Designing a small helical binder against a peroxiredoxin

A proline stood at the start of a helix on the target, just ahead of the catalytic cysteine, offering a small nonpolar surface among charged and polar neighbors. The target was a thioredoxin-dependent peroxiredoxin from the Parcubacteria group, possibly a single domain of it, and the binder was an 86-residue helical miniprotein. No binder was made or tested; all structures and binding effects were computed.

Target: MVRAEERAPLWSGEDQDGTHVSLSDFENKNVVLYFYPKDNTPGCTREAIDFSQKKAEFEKRNTVVIGISTQGVLSHKTFCTDHHLDLILIADEKGEIAKLYGVLKESGMAERTTCVIDTHGIVKKLFLAVTVDGHADAVLKELDNLL

Starting binder: DAYRYIRQLRIEFEEFVAVIYRMGRNGSPNFKKDFESDYKDLKEDFNELLEMMREKGFSEEYYEEVKKEFRENLKIIKELYFELAQ

Here is the predicted structure of the unmutated complex.
Amino acid sequence: MVRAEERAPLWSGEDQDGTHVSLSDFENKNVVLYFYPKDNTPGCTREAIDFSQKKAEFEKRNTVVIGISTQGVLSHKTFCTDHHLDLILIADEKGEIAKLYGVLKESGMAERTTCVIDTHGIVKKLFLAVTVDGHADAVLKELDNLL
Amino acid sequence: DAYRYIRQLRIEFEEFVAVIYRMGRNGSPNFKKDFESDYKDLKEDFNELLEMMREKGFSEEYYEEVKKEFRENLKIIKELYFELAQ
Repeated sequence: MVRAEERAPLWSGEDQDGTHVSLSDFENKNVVLYFYPKDNTPGCTREAIDFSQKKAEFEKRNTVVIGISTQGVLSHKTFCTDHHLDLILIADEKGEIAKLYGVLKESGMAERTTCVIDTHGIVKKLFLAVTVDGHADAVLKELDNLL
Repeated sequence: DAYRYIRQLRIEFEEFVAVIYRMGRNGSPNFKKDFESDYKDLKEDFNELLEMMREKGFSEEYYEEVKKEFRENLKIIKELYFELAQ
């Protein structure tokens, strides 16, 4: 399990367009890395929409929001298209990233967990057992408290 | 759009039942932790579905029928967990 004040484990994967993305691509930015259980469920849809609608607020804080689940690129693409999401969603089909962060469940789904990573690649906050309602705003408030 | 989510939650319920049987059979050390996480997710999906049904103007009768179905599903899930978790 990743912990606060540790270096965020590095990873690479493909986003919903098949573009190769690495955590190291976001040096000098804060990263909100949120794990979610599954595309297109009501809860995960609400969470993704909330983060997407607040993209400008995160950008004001020099922050990129990245979602990760164990569904594939095509599932993520459909999810983004159906709900007009403007987010980076990483396909972690083998669960390797979720396992690295200690959030992979035996069901093969990721736990709902959010990791706030600073501009130096250091984990500053973990939101465990996330409740979707109000979560994106809670993350923005945490960014203000840390930065 | 709500009908799609009603169908999705029925699938989630069936998948969750299968996961509970598998974890109970395997004696998984993470059984309680993963159950609590998955149960919380199902409850959140249920609440979001109900909110969407209110927004889309479904009849009160149908809304209550769906609500009753998924409340019973949540009860079945908890009872199954308690039976298998020893």

The binder's first two helices and their connecting loop faced the target, reaching from that proline, P42, across to the loop carrying K105, E106 and S107. Each round made substitutions in the binder and compared the result with the template, the best design up to that point.

Round 1. The substitutions were A to E at position 18, E to F at position 48 and Y to F at position 81. Only E48 had held the target, lying against P42 and R46 and forming a salt bridge with the latter. There was reason to expect stronger binding, and this became the template. F48 spread across target P42, G43, R46, V132 and D133, while the other two stayed clear. A ring covering that patch plausibly outweighed the lost salt bridge, though its effect was not isolated.

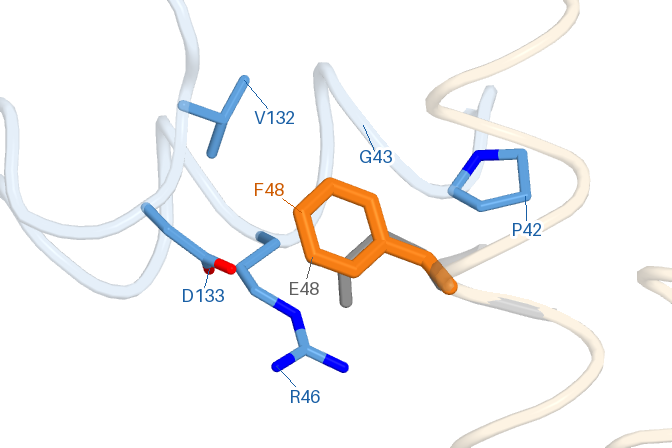
E to F at position 48 with target P42, G43, R46, V132 and D133; in the close-ups the old side chain is gray, the new one orange and the target's residues blue. Only one of the repeated predictions is pictured each time, with dashes for its possible hydrogen bonds; the text counts only contacts that most of the models share.

Round 2. This round tried Y to W at position 5, E to S at position 44 and F to K at position 48. Y5 and F48 had both rested on target P42, and E44 had lain along T131 and V132, hydrogen bonding to the V132 backbone. The set was expected to weaken binding greatly and was dropped. No reliable bound arrangement emerged, so contacts could not explain it, but a lysine near target R46 seemed a poor replacement for the ring.

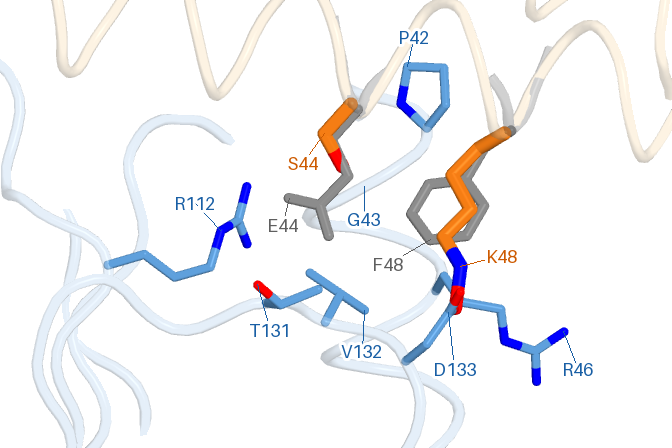
F to K at position 48 and E to S at position 44, with target P42, R46, T131 and V132.

Round 3. Next came L to Q at position 9, K to E at position 33 and D to W at position 41. L9 had touched target P42, K33 had paired with E111, and D41 with K105 and R112. So edited, the binder was predicted to bind far less strongly, and the template stood. W41 settled against target P37, T41 and M109, but Q9 only grazed P42 and E33 held nothing. The new packing apparently could not repay the lost charge pairs.

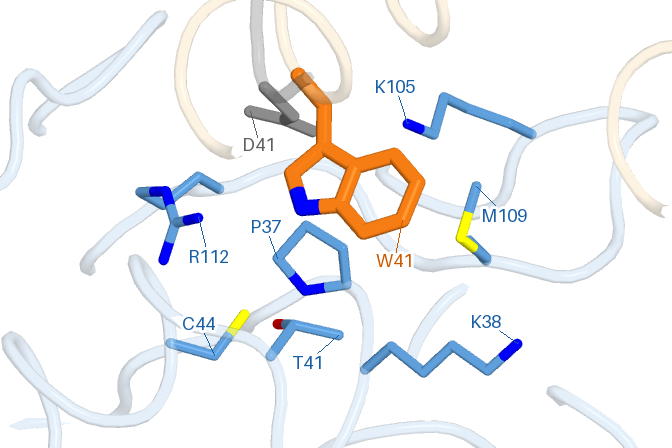
D to W at position 41, with target P37, T41, K105, M109 and R112.

Round 4. The substitutions were D to E at position 38, which had formed a salt bridge with target K105, and K to Q at position 40, which had hydrogen bonded to T131. The computed outcome was a large loss of binding, and neither was kept. E38 retained the salt bridge and added a hydrogen bond to target S107, whereas Q40 scarcely reached T131 and binder L9 came off P42. Losing the lysine was one candidate cause, but the contacts hardly explained so large a drop.

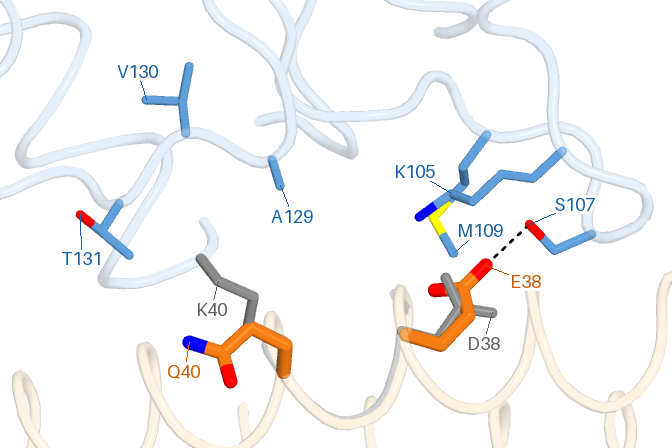
D to E at position 38 and K to Q at position 40, with target K105, S107 and T131.

Round 5. This round combined P to H at position 29, D to I at position 45 and F to L at position 48. P29 had only brushed target E106, D45 had lain on P42 and hydrogen bonded to the G43 backbone, and F48 had covered the adjoining patch. In the prediction, these appeared to compromise binding severely, and were discarded. The variant could not be placed with confidence. Isoleucine cannot accept a side-chain hydrogen bond and leucine lacks a ring's broad face, so either may have contributed.

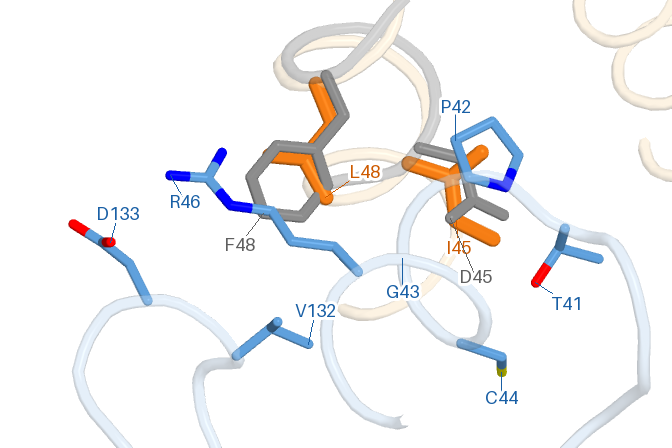
F to L at position 48 and D to I at position 45, with target P42, G43, R46 and V132.

Round 6. The substitutions were L to Y at position 42 and N to K at position 47, both on the second helix and neither in steady contact with the target. Predicted affinity went up, and both passed into the template. K47 formed a salt bridge with target D133, while Y42 remained out of contact. The new charge pair was the visible explanation, although the tyrosine could have acted through the binder's own packing.

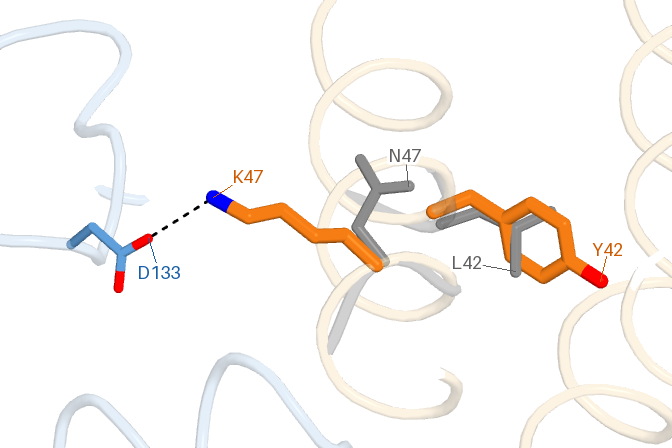
N to K at position 47 and L to Y at position 42, with target D133.

Round 7. Next were Y to D at position 5, V to I at position 19 and L to V at position 49. Y5 had rested on target P42 and V19 on S107, while L49 had no lasting contact. There were grounds to expect tighter binding, and all three were carried forward. D5 and I19 kept the same partners, V49 joined in on P42, and binder E44 gained a hydrogen bond to the target's D133 backbone. Binder L9 left P42, and D41 lost K105. This suggested a better overall seating, attributable to no single substitution.

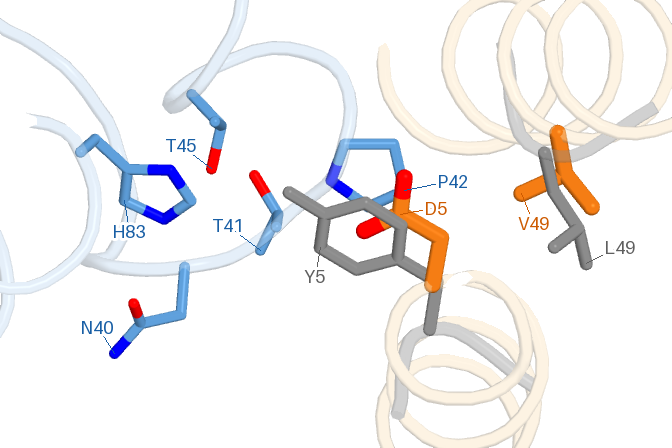
Y to D at position 5 and L to V at position 49, with target N40, T41, P42 and H83.

Round 8. This round tried I to F at position 11, which had been clear of the target, and E to D at position 15, which had paired with target K38. The pair was expected to leave binding essentially as it was, and the template stayed. F11 found no partner and D15 kept the salt bridge, probably because a flexible lysine could meet either acid.

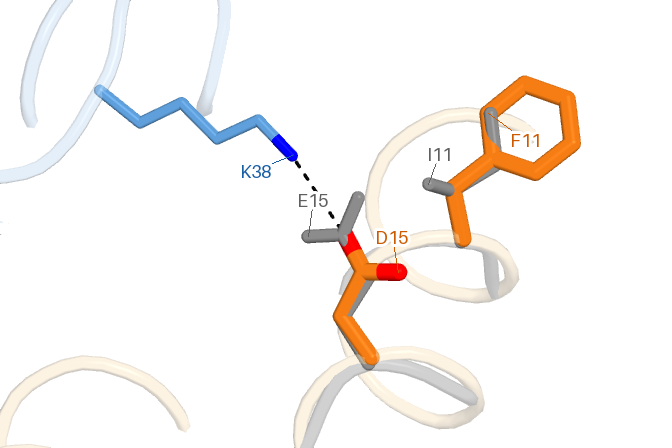
E to D at position 15 and I to F at position 11, with target K38.

Round 9. The substitutions were Q to N at position 8, F to Q at position 48 and E to W at position 51. Q8 had lain against target N40, F48 had spanned from P42 to D133, and E51 had paired with R46. With these changes the binder was predicted to bind less strongly, so they were set aside. N8 hardly reached target N40, W51 held nothing, and Q48 touched only P42 and R46. Thinner coverage of the patch and the missing salt bridge probably both mattered.

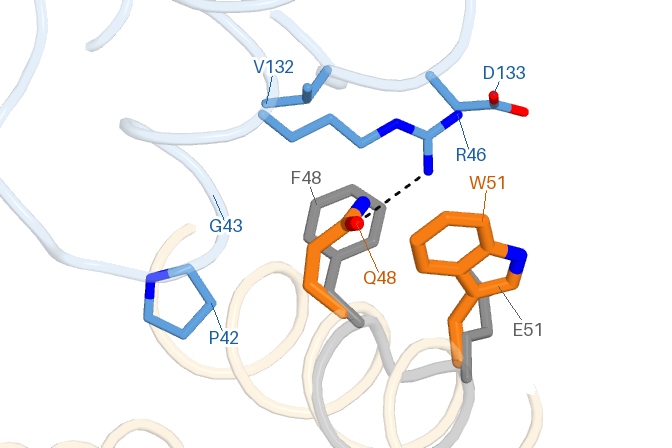
F to Q at position 48 and E to W at position 51, with target P42, G43, R46, V132 and D133.

Round 10. Here the changes were Q to E at position 8, I to N at position 19 and V to T at position 49, which had touched target N40, S107 and P42 respectively. The modelled outcome was no real change in binding, and none was adopted. E8 and N19 kept their partners, while T49 only skimmed P42. These positions seemed to tolerate polar side chains of similar size.

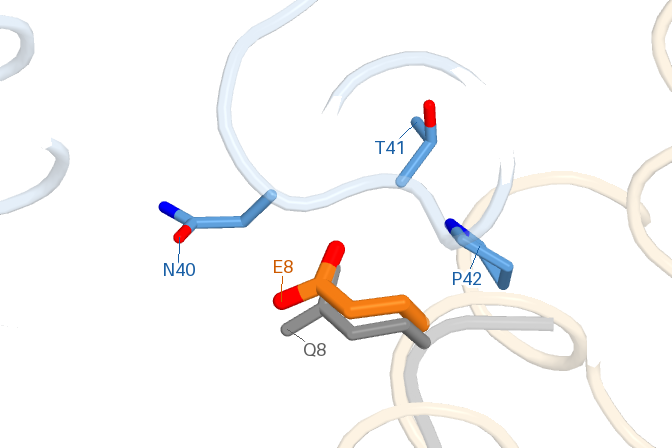
Q to E at position 8, with target N40, T41 and P42.

Round 11. This round made R to L at position 4, N to Y at position 30 and E to R at position 44. R4 had hydrogen bonded to target N40, N30 to E106, and E44 to the backbone of V132 and D133. As computed, the set appeared to damage binding badly, and it was dropped. L4 lost contact, Y30 only grazed the target loop, and R44 gave up the backbone bonds while bringing its charge close to target R112. That repulsion was a likely contributor.

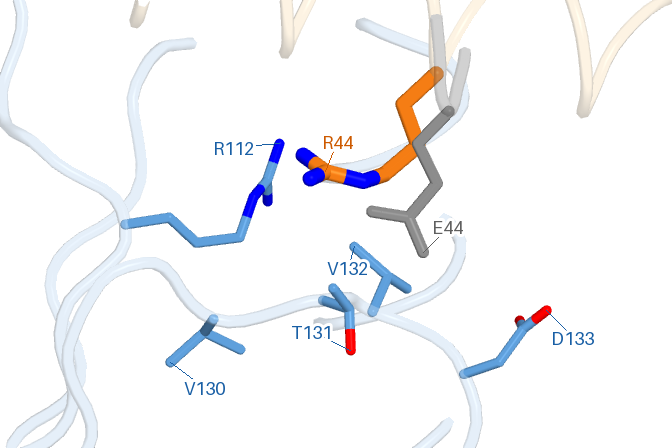
E to R at position 44, with target R112, T131, V132 and D133.

Round 12. The substitutions were R to E at position 4, E to D at position 12 and E to P at position 51. R4 had bonded to target N40, E12 had just brushed T41 and P42, and E51 had paired with R46. Predicted affinity went down, and the template was retained. D12 picked up target K38, but E4 and P51 held nothing, and binder K47 and F48 both let go of D133. Proline may have distorted the second helix as well as removing a salt bridge.

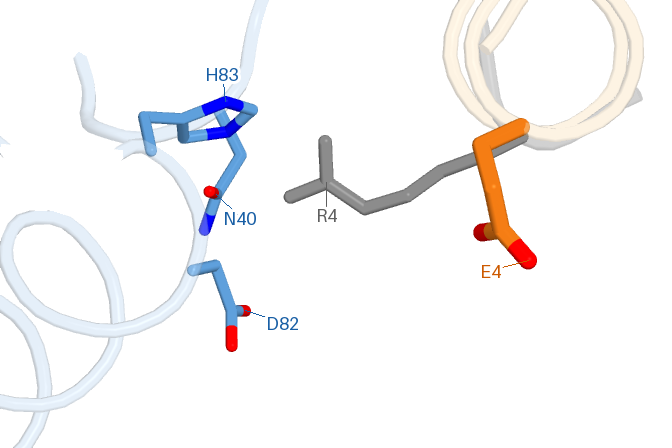
R to E at position 4, with target N40, D82 and H83.

Round 13. Next came E to R at position 12, N to S at position 30 and F to R at position 48. E12 had been marginal, N30 had bonded to target E106, and F48 had covered the patch beside P42. There was reason to expect much weaker binding, and nothing was kept. No trustworthy complex was obtained, leaving the cause uncertain. As in round 2, a positive side chain had replaced the ring that lay against target R46.

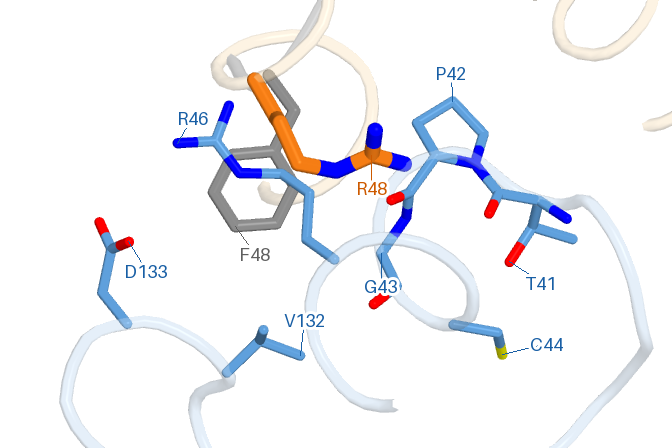
F to R at position 48, with the variant laid onto the earlier design's pose beside target P42, R46, V132 and D133.

Round 14. This round tried N to T at position 30, previously bonded to target E106, and F to Y at position 48, previously spread from P42 to D133. These were expected to leave binding about the same, and the template stood. T30 kept the hydrogen bond and Y48 covered the same residues, suggesting that either aromatic ring would serve. Binder E44 traded its backbone bonds for one to target T131, so its exact partners seemed negotiable.

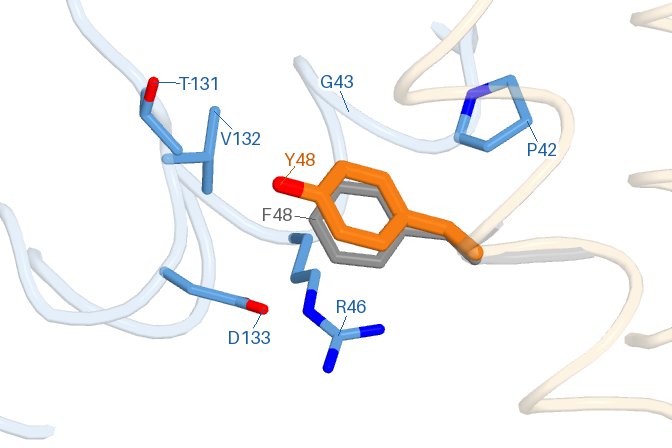
F to Y at position 48, with target P42, G43, R46, V132 and D133.

Round 15. The substitutions were D to H at position 5, D to T at position 34 and D to E at position 45. D5 had touched target P42; D34 had lain on K105 and bonded to the E106 backbone, despite acids nearby; D45 had held P42 and G43. The edited binder was predicted to bind far more weakly and was rejected. H5 stayed on P42, T34 lost the backbone bond, and E45 added target T41 and R112 to its partners. Binder K33 parted from E111. The contacts did not explain the size of the loss, though the longer acid may have shifted the helix.

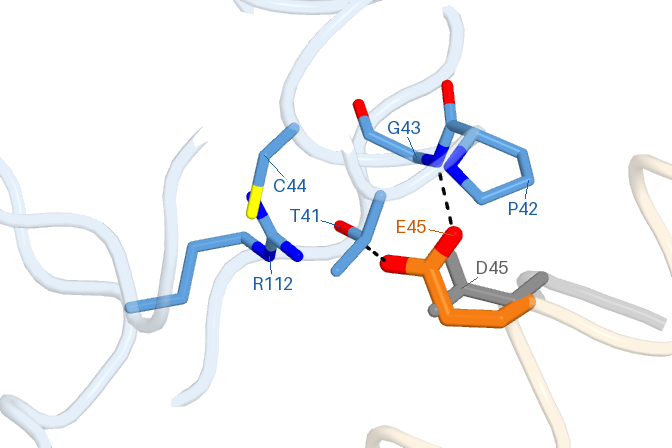
D to E at position 45, with target T41, P42, G43 and R112.

Round 16. This round combined R to Q at position 4, E to V at position 14 and E to D at position 72. Only R4 had engaged the target, at N40. The predicted outcome was no appreciable change in binding, so the template stayed. None of the new residues made steady contact. The bond to N40 thus looked dispensable, pointing to other causes in rounds 11 and 12.

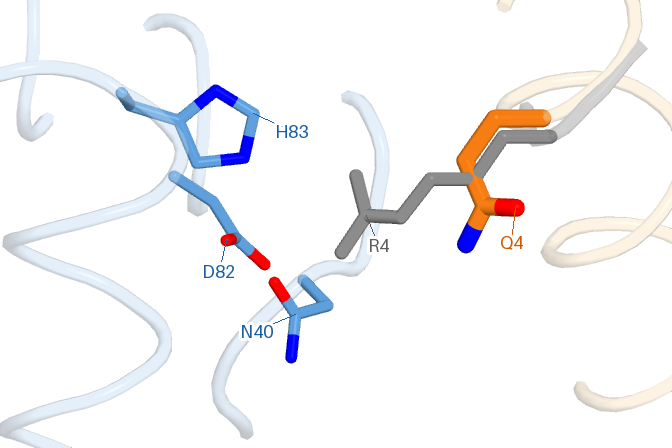
R to Q at position 4, with target N40, D82 and H83.

Round 17. The changes were I to N at position 19, K to L at position 47 and V to T at position 49. I19 had touched target S107, K47 had paired with D133, and V49 had rested on P42. In the model they appeared neutral for binding, and were not adopted. N19 and T49 made only glancing contact and L47 none, while binder D41 regained target K105. Either that compensated, or the D133 salt bridge mattered less than round 6 had suggested.

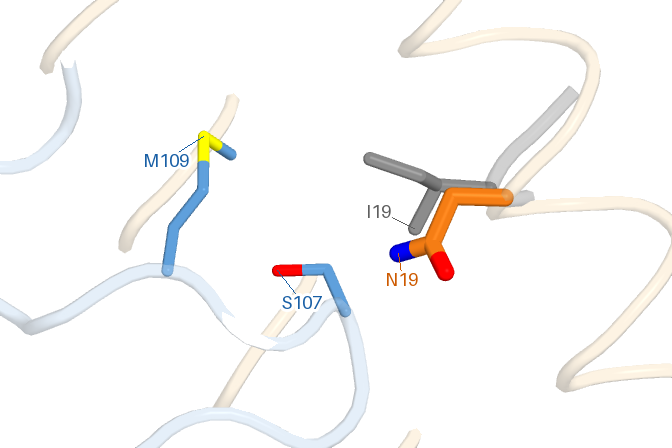
I to N at position 19, with target S107 and M109.

Round 18. Next were S to A at position 37, D to E at position 38 and K to G at position 40. S37 and D38 had both held target K105, and K40 had lain on A129 and bonded to T131. Predicted affinity fell, and the set was dropped. E38 kept its salt bridge, but A37 lost the hydrogen bond and G40 made no steady contact. Glycine may also have loosened the helix.

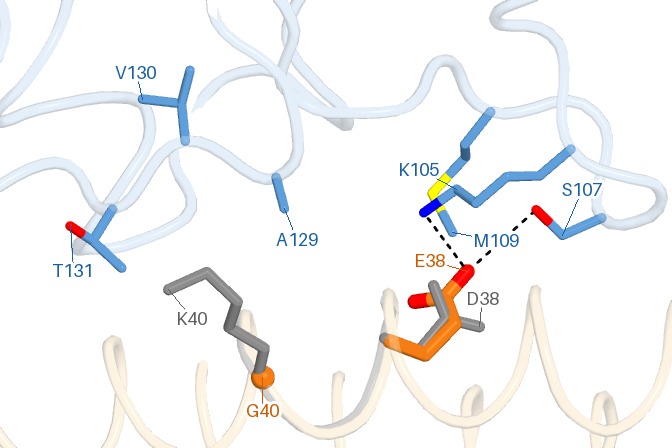
D to E at position 38 and K to G at position 40, with target K105, A129 and T131.

Round 19. The substitutions were R to D at position 22, K to L at position 33 and K to N at position 40. R22 had grazed target S107, K33 had paired with E111, and K40 had reached A129 and T131. There was reason to expect weaker binding, and the template was kept. All three new residues stood clear of the target. The lysines' reach and charge were probably missed, consistent with rounds 3, 4 and 18.

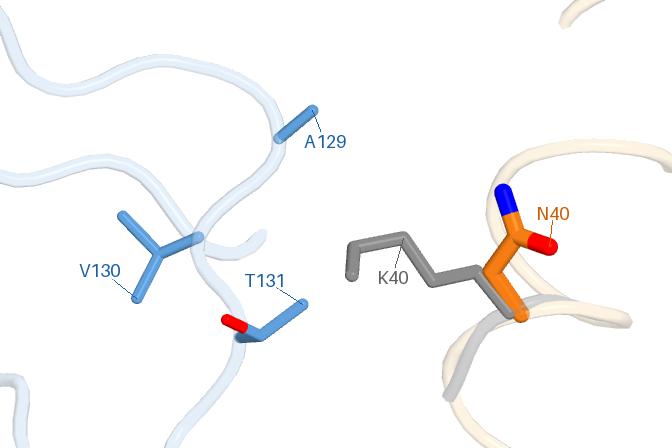
K to N at position 40, with target A129, V130 and T131.

The best design overall came from round 7 and carried the substitutions of rounds 1, 6 and 7: D5, E18, I19, Y42, K47, F48, V49 and F81. It was predicted to bind far better than the starting binder, with a confidently modelled interface.

Final binder: DAYRDIRQLRIEFEEFVEIIYRMGRNGSPNFKKDFESDYKDYKEDFKFVLEMMREKGFSEEYYEEVKKEFRENLKIIKELFFELAQ

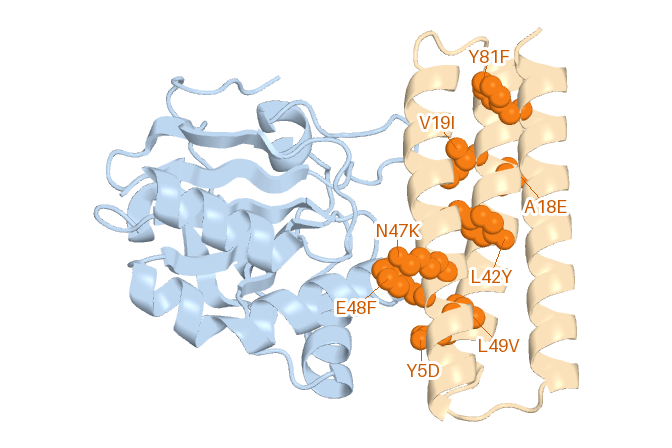
The final complex, with the target pale blue, the binder pale orange and the side chains that differ from the start as orange spheres.

What the predictions favored against this target was a second helix anchored by an aromatic ring, F or Y, at position 48, covering target P42, G43, R46, V132 and D133. Around it they favored a short acid at position 45 for the G43 backbone, glutamate at 44 along T131 to D133, and glutamate at 51 for R46. Further along, they favored lysines at 33 and 40 for target E111 and T131, aspartates at 34 and 38 and serine at 37 around K105, and aspartate at 41 for R112. Binder positions 4, 8, 15, 19, 47 and 49 were more forgiving, and position 30 accepted N or T.

The things to avoid were nonaromatic replacements for the ring at 48, positive charge facing target R46 or R112, proline or glycine within the second helix, and lengthening the acids at 38 and 45, where extra contacts came with weaker predicted binding. Since substitutions always came in groups, these preferences were inferences, firmest at positions 40 and 48, where several rounds agreed.